# Changes to an antibody Fv against Bifidobacterium single-stranded DNA-binding protein

The target is single-stranded DNA-binding protein from Bifidobacterium.

Target sequence: MKNTVWLHGTLAQDPRYAGAGAMRVATLSVSVPYPDGQEREPVPVQARARHCDYLQREQPLKGDEIMLRGRVGRSQNGESVVIASAIALHPSTEQRRES

Starting Fv, numbered sequentially along each chain: VH: DVQLQESGPSLVKPSQTLSLTCSVTGDSGGLTFWSWIRKFPGNRLEYMGYVQDNGKTYYNPSLKSRISITRDTSKNQYYLDLNSVTTEDTATYYCANLSDFYWGQGTLVTVSA VL: DIVLTQSPATLSVTPGNSVSLSCRASQSILRYLHWYQQKSHESPRLLIKYANQLQSGIPSRFSGSGSGTDFTLSINSVETEDFGMYFCQQSYDLPVTFGGGTKLEIK

Modelled complex:
């Protein structure tokens, strides 16, 4: 069975950061536009370890565009989340955050 | 808002177990790491460990098998047990959520005969 | 364990002047460095998180900079309420560790 998710959307809120060491994690809420126009709950996403580090460096905020690949997994609380394996932010976000 | 408050004895005898409770009010939501930290005389801070809502723990190796951190989500509390205390365990003990940077007020525990 | 070394141990300043407090890590901690103020008999108060992010409600005269091993807390135009202890804390690796502190005294 395949367990691969691709998301392209915007951050519904500022990322939340938690943990330390191997358990360092960024929790994201990603709004994904749907073709049917219906509002959907944002997708919960975790970025762990080096992906958390990437987000901490780039410091994205609510509304920023994000693309990611990941898998469906479980949070430390046992809830279903997408665990990111690759993340890309819009180039203007990276340029803005460096200033 | 989340508020943390430590409670427990202020005096413990050597060789006994130091037991503290952290009461949490307000809802932190989701992913949380509930920690204990202590400050010794002379202002040195030591991280003791954490418990997660799912019961998983981390303990500072400096405390080895003396420490236990547990939680009761139905009461919104978590607990510190530190076994076999000595006078070197005299400190101000804080409960904290270092993910969202919430700290309790701190409680001074003196270990004395 | 990652050691955080704060300097100076004590810093005396006349209100209105600016100061910088140093925190150095024994290995790279990227930007996982946080600054606290702690006054006598109070819990730590977060000032700066993740090296340079000012906490909500903290005056803009506080700022943080640095990454890797060298970090600085800057206070522009120190006010009398700023006296107290300042600690850095890293969350890059377990166990979480704290610096030894810098005491800021108003001259």

All structures and all shifts in binding are computational predictions, unconfirmed by measurement.

## 1. Heavy-chain position 100

The starting Fv is the first reference. This design puts threonine in place of heavy-chain Asp100, a CDR-H3 residue that forms a salt bridge with target Arg16. Predicted engagement with the target remains about steady, and the reference stays.

Threonine makes no lasting contact. Two hydrogen bonds disappear elsewhere, while light-chain Tyr50 gains one to the backbone of target Tyr17. The salt bridge appears dispensable.

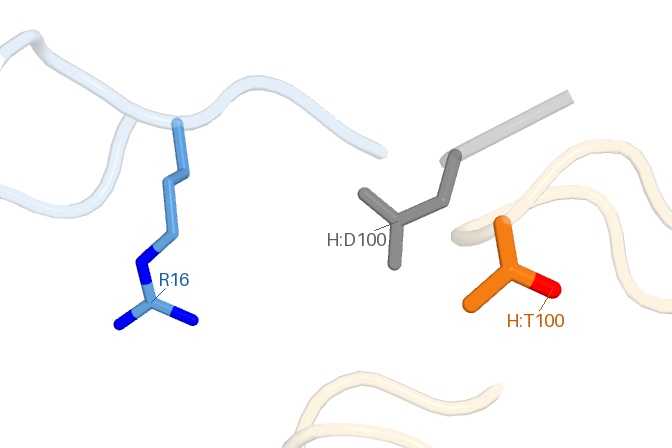
Threonine (orange) in place of heavy-chain Asp100 (gray), with target Arg16 (blue). These views use one predicted model apiece and draw its polar contacts as dashes; the text follows the consensus of the predictions, so the two can differ.

## 2. Heavy-chain position 53

Glycine goes in place of heavy-chain Asp53, in CDR-H2, which only grazes target Asn77. Predicted affinity improves, and this design becomes the reference.

Glycine itself only brushes target Gln76 and Asn77, but heavy-chain Phe33 and Asn54 now rest against Gln76, and Asn54 forms a backbone-to-backbone hydrogen bond with it. Removing the side chain probably lets the loop settle closer.

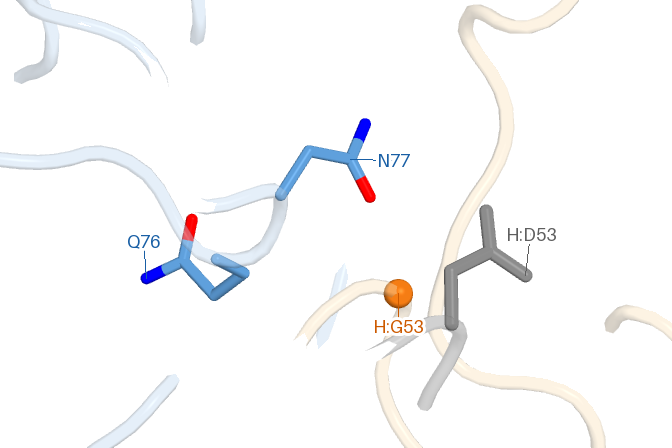
Glycine in place of heavy-chain Asp53, with target Gln76 and Asn77.

## 3. Heavy-chain position 100

Lysine goes in place of heavy-chain Asp100, the salt-bridge partner of target Arg16. Against the reference, this design is predicted to lose heavily on binding, and it is dropped.

Lysine finds no stable partner, and heavy-chain Gln52 and Asn54 lose contacts with target Gln76. Since neutral threonine is tolerated, the likely cause is the long, positive side chain near Arg16, more than the missing salt bridge.

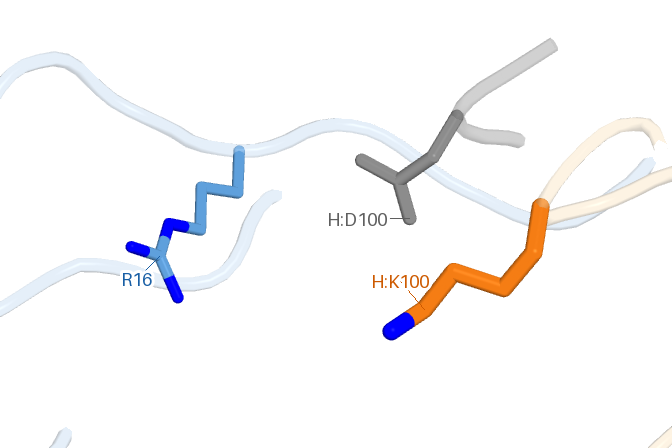
Lysine in place of heavy-chain Asp100, with target Arg16.

## 4. Heavy-chain position 54

Threonine goes in place of heavy-chain Asn54, which lies against target Gln76 and shares a backbone hydrogen bond with it. The change is about neutral for predicted affinity and is not kept.

Threonine preserves the bond and leans on target Asn77 instead. A bond between backbones needs no particular side chain, which may explain the tolerance.

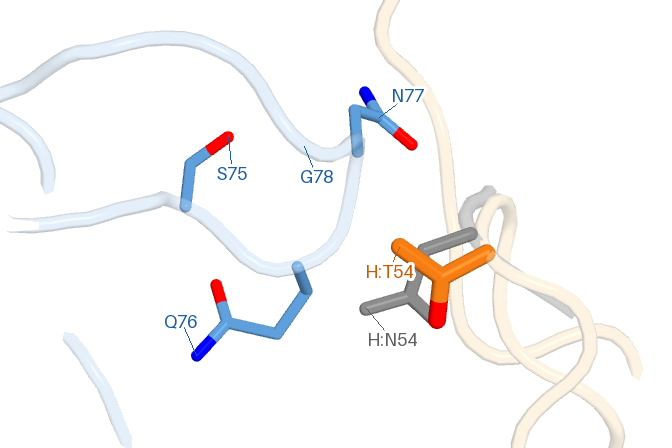
Threonine in place of heavy-chain Asn54, with target Ser75, Gln76, Asn77 and Gly78.

## 5. Heavy-chain position 52

Phenylalanine goes in place of heavy-chain Gln52, a CDR-H2 residue in contact with target Gln76. Modelled binding comes out weaker than for the reference, which stands.

The ring makes no consistent contact, and Gln76 also loses its contact with heavy-chain Phe33 and its backbone bond to Asn54. A rigid, nonpolar ring seems to fit poorly beside this polar patch.

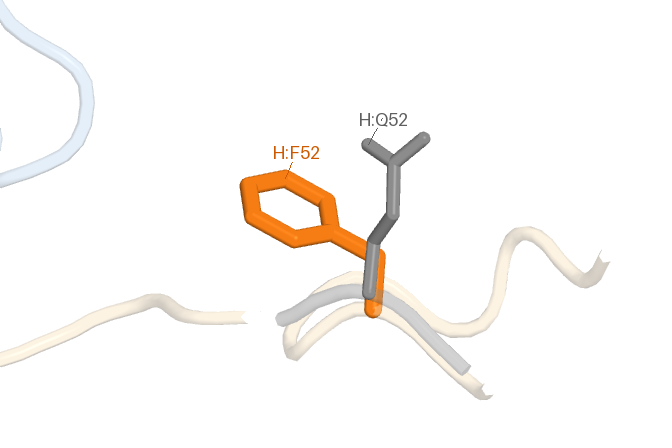
Phenylalanine in place of heavy-chain Gln52, with the old binder laid onto the new pose and no target residue close enough to draw.

## 6. Heavy-chain position 53 and light-chain position 93

This design has tyrosine in place of heavy-chain Gly53 and serine in place of light-chain Asp93, in CDR-L3. Gly53 lightly touches target Gln76 and Asn77, and Asp93 grazes target Gly21. The pair is predicted to bind far more loosely and is discarded.

The complex cannot be modelled reliably, so no new contacts can be described. Crowding by tyrosine is plausible, but the two effects cannot be separated.

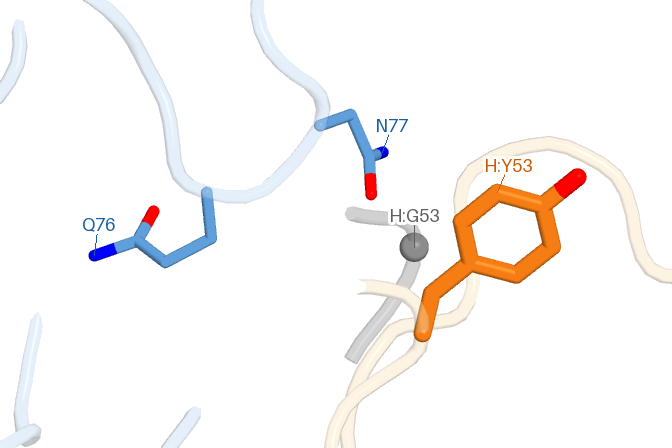
Tyrosine in place of heavy-chain Gly53, with target Gln76 and Asn77.

## 7. Heavy-chain position 53

Threonine alone goes in place of heavy-chain Gly53, at the edge of target Gln76 and Asn77. Predicted engagement fades, so glycine stays.

Threonine only skims Asn77, and heavy-chain Phe33, Gln52 and Asn54 each lose an interaction with Gln76. Both aspartate and threonine trail glycine, suggesting that the loop needs the room or backbone freedom that glycine provides.

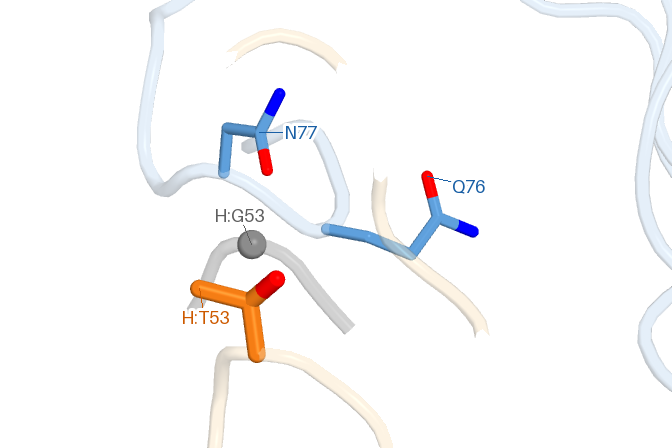
Threonine in place of heavy-chain Gly53, with target Gln76 and Asn77.

## 8. Heavy-chain position 31 and light-chain position 30

Glutamate goes in place of heavy-chain Leu31, in CDR-H1, and isoleucine in place of light-chain Leu30, in CDR-L1. In the reference, Leu31 makes only marginal contact with target Arg16 and Asn77, while Leu30 rests on target Asp53. Predicted affinity improves, and both changes enter the reference.

Glu31 hydrogen-bonds to target Gln46 and to the backbone of target Gln76, although heavy-chain Phe33, Gln52 and Asn54 give up interactions with Gln76. Ile30 spans Asp53 and Arg57 of the target helix, and light-chain Arg31 now meets target Gln59. A hydrogen-bond acceptor among glutamines and broader coverage of the helix could each help, but neither change is tested alone.

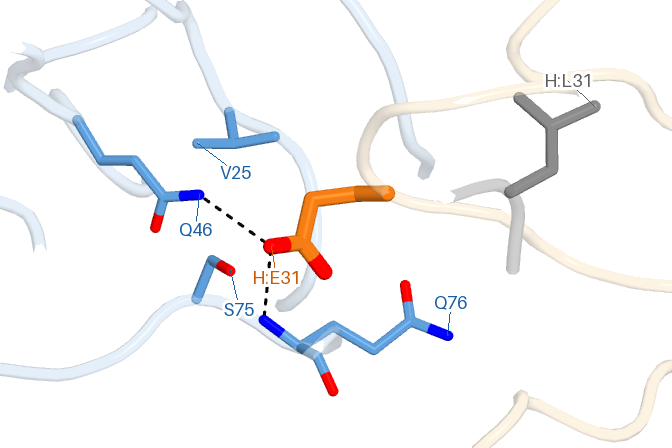
Glutamate in place of heavy-chain Leu31, with the old binder laid onto the new pose, beside target Val25, Gln46, Ser75 and Gln76.

## 9. Light-chain position 91

Threonine goes in place of light-chain Ser91, a CDR-L3 residue whose backbone hydrogen-bonds to that of target Gly21. This design is predicted to win on binding and becomes the reference.

Thr91 trades that bond for contact with target Ala20. In the heavy chain, Phe33 gains contact with target Ala18, and Gly53 and Asn54 engage target Gln76. The added methyl group probably fills space beside the target's small loop residues.

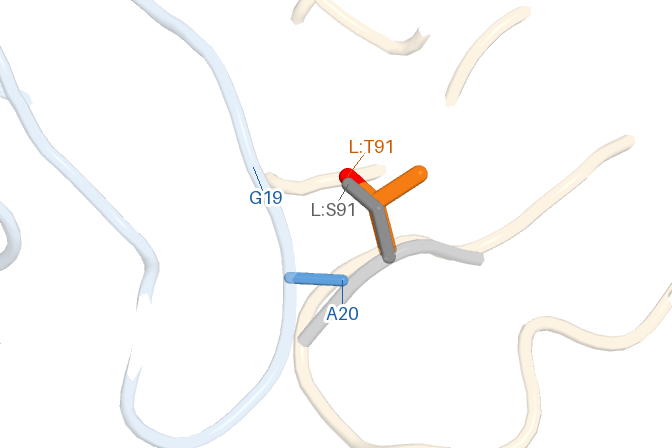
Threonine in place of light-chain Ser91, with target Gly19 and Ala20.

## 10. Heavy-chain position 56

Leucine goes in place of heavy-chain Lys56, a CDR-H2 residue that just reaches target Met23. The change leaves predicted affinity essentially level and is not adopted.

Leucine forms no persistent contact, even with the nonpolar methionine, so the position appears peripheral.

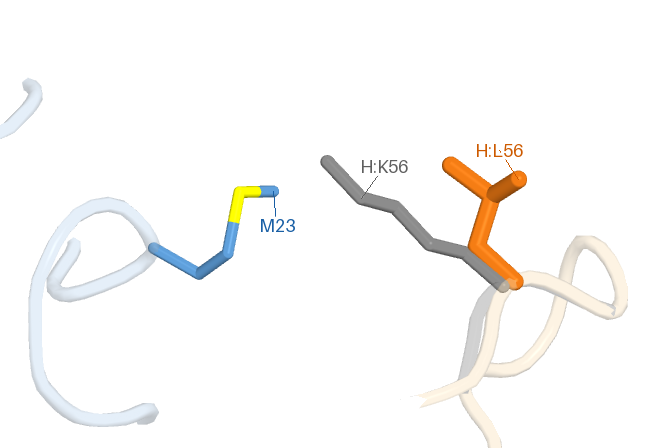
Leucine in place of heavy-chain Lys56, with target Met23.

## 11. Light-chain position 92

Phenylalanine goes in place of light-chain Tyr92, which lies against target Arg24 and forms a backbone hydrogen bond with target Gly21. Computed binding comes out about equal to the reference, which is retained.

Both interactions survive. The ring and backbone seem to do the work, with little help from the hydroxyl.

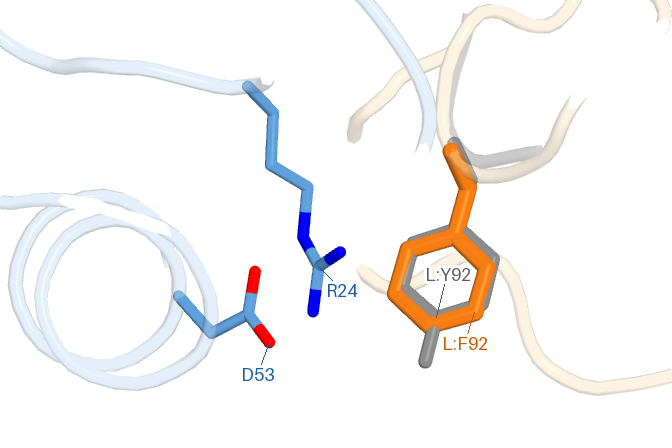
Phenylalanine in place of light-chain Tyr92, with target Arg24 and Asp53.

## 12. Heavy-chain position 33

Leucine goes in place of heavy-chain Phe33, the CDR-H1 ring covering target Ala18, Gly19 and Met23. The design is predicted to be indistinguishable from the reference in binding, and Phe33 stays.

Leucine contacts target Gly19 and Ala20, while heavy-chain Thr32 loses a hydrogen bond to target Gln76 and Leu98 loses one to Gly19. A nonpolar side chain may suffice here, though the contacts do not explain why these losses cost so little.

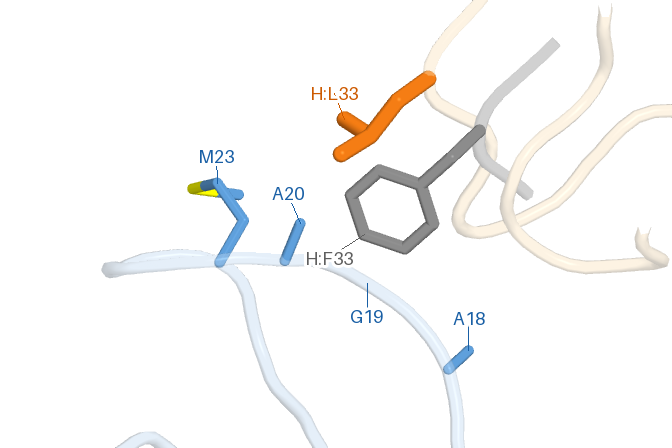
Leucine in place of heavy-chain Phe33, with target Ala18, Gly19, Ala20 and Met23.

## 13. Light-chain position 31

Glutamate goes in place of light-chain Arg31, a CDR-L1 residue that hydrogen-bonds to the backbone of target Gln56 and rests against target Gln59. Predicted engagement fades sharply, and the change is dropped.

Glutamate only grazes target Gln56, Arg57 and Gln59, and heavy-chain Thr32 and Gly53 lose hydrogen bonds to target Gln76. Shorter and unable to donate a hydrogen bond, glutamate probably cannot hold the end of the helix as arginine does.

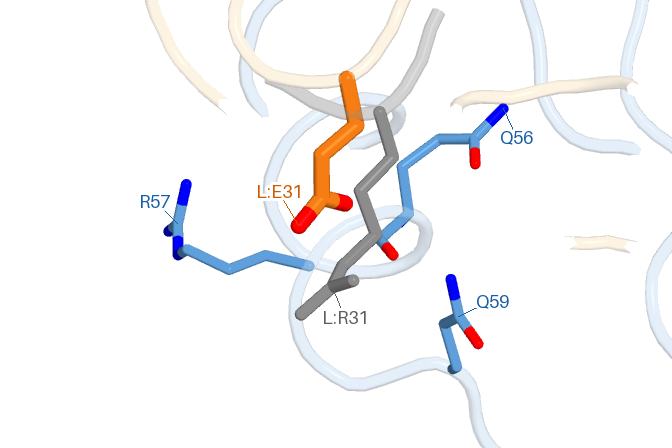
Glutamate in place of light-chain Arg31, with target Gln56, Arg57 and Gln59.

## 14. Light-chain position 32

Lysine goes in place of light-chain Tyr32, which contacts target Arg24, Cys52, Asp53 and Gln56 and hydrogen-bonds to both the side chain and backbone of Asp53. Predicted affinity is greatly diminished, and the reference stands.

Lysine keeps only the Gln56 contact and brings a positive charge close to Arg24. Heavy-chain contacts rearrange, restoring the Asp100 salt bridge to target Arg16, which the reference lacks. Loss of the ring and its hydrogen bonds, together with charge repulsion, probably outweighs that gain.

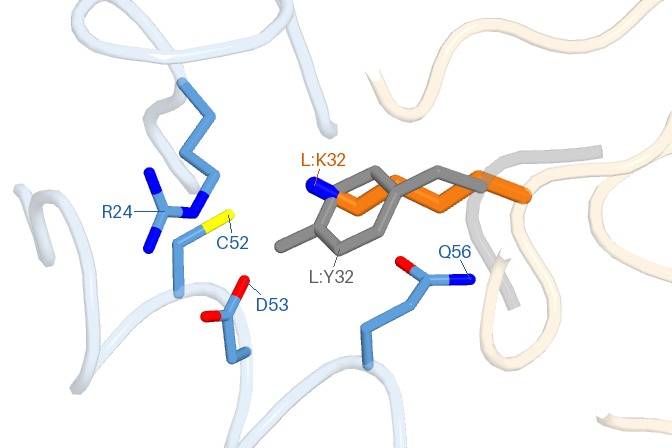
Lysine in place of light-chain Tyr32, with target Arg24, Cys52, Asp53 and Gln56.

## 15. Light-chain positions 52 and 93

Tyrosine goes in place of light-chain Asn52, in CDR-L2, and arginine in place of light-chain Asp93. Asn52 hydrogen-bonds to target Gln59, and Asp93 skims target Gly21. The pair is predicted to lose on binding and is not kept.

Tyr52 preserves the hydrogen bond and adds surface contact with Gln59. Arg93 sits near the positive charge of target Arg24, and heavy-chain Leu98 loses its backbone bond to target Gly19. Repulsion is a plausible cause, but neither change is isolated.

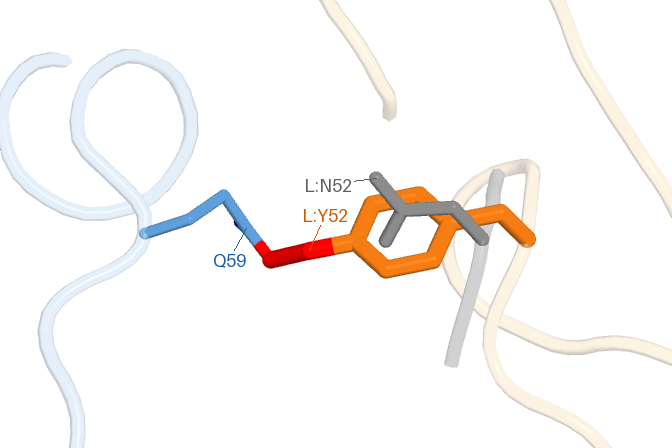
Tyrosine in place of light-chain Asn52, with target Gln59.

## The best design and what the target favors

Design 9 is the best overall, with a confidently modelled interface and far stronger predicted binding than the starting Fv. It carries heavy-chain Glu31 and Gly53 and light-chain Ile30 and Thr91.

Its sequence: VH: DVQLQESGPSLVKPSQTLSLTCSVTGDSGGETFWSWIRKFPGNRLEYMGYVQGNGKTYYNPSLKSRISITRDTSKNQYYLDLNSVTTEDTATYYCANLSDFYWGQGTLVTVSA VL: DIVLTQSPATLSVTPGNSVSLSCRASQSIIRYLHWYQQKSHESPRLLIKYANQLQSGIPSRFSGSGSGTDFTLSINSVETEDFGMYFCQQTYDLPVTFGGGTKLEIK

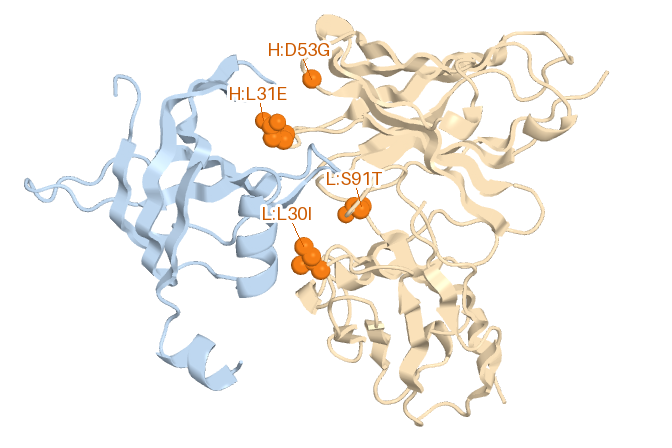
The final complex, with the target pale blue, the binder pale orange and side chains that differ from the start as orange spheres.

At the target helix, from Cys52 to Arg57, the predictions favor light-chain Tyr32, with its ring and hydrogen bonds, and the long hydrogen-bond donor Arg31. Replacing these with lysine and glutamate, respectively, carries a large predicted cost.

At the target stretch from Ala18 to Arg24, they favor close nonpolar contact: threonine over serine at light-chain 91, either tyrosine or phenylalanine at light-chain 92, and phenylalanine or leucine at heavy-chain 33.

Around target Gln76, they favor glycine at heavy-chain 53 and glutamine over phenylalanine at heavy-chain 52. Heavy-chain Glu31 adds hydrogen bonds here, although its benefit is seen only together with light-chain Ile30.

Heavy-chain positions 54, 56 and 100 each tolerate an uncharged replacement. The predictions argue against added bulk at heavy-chain 52 and 53, and against new positive charge near target Arg16 or Arg24.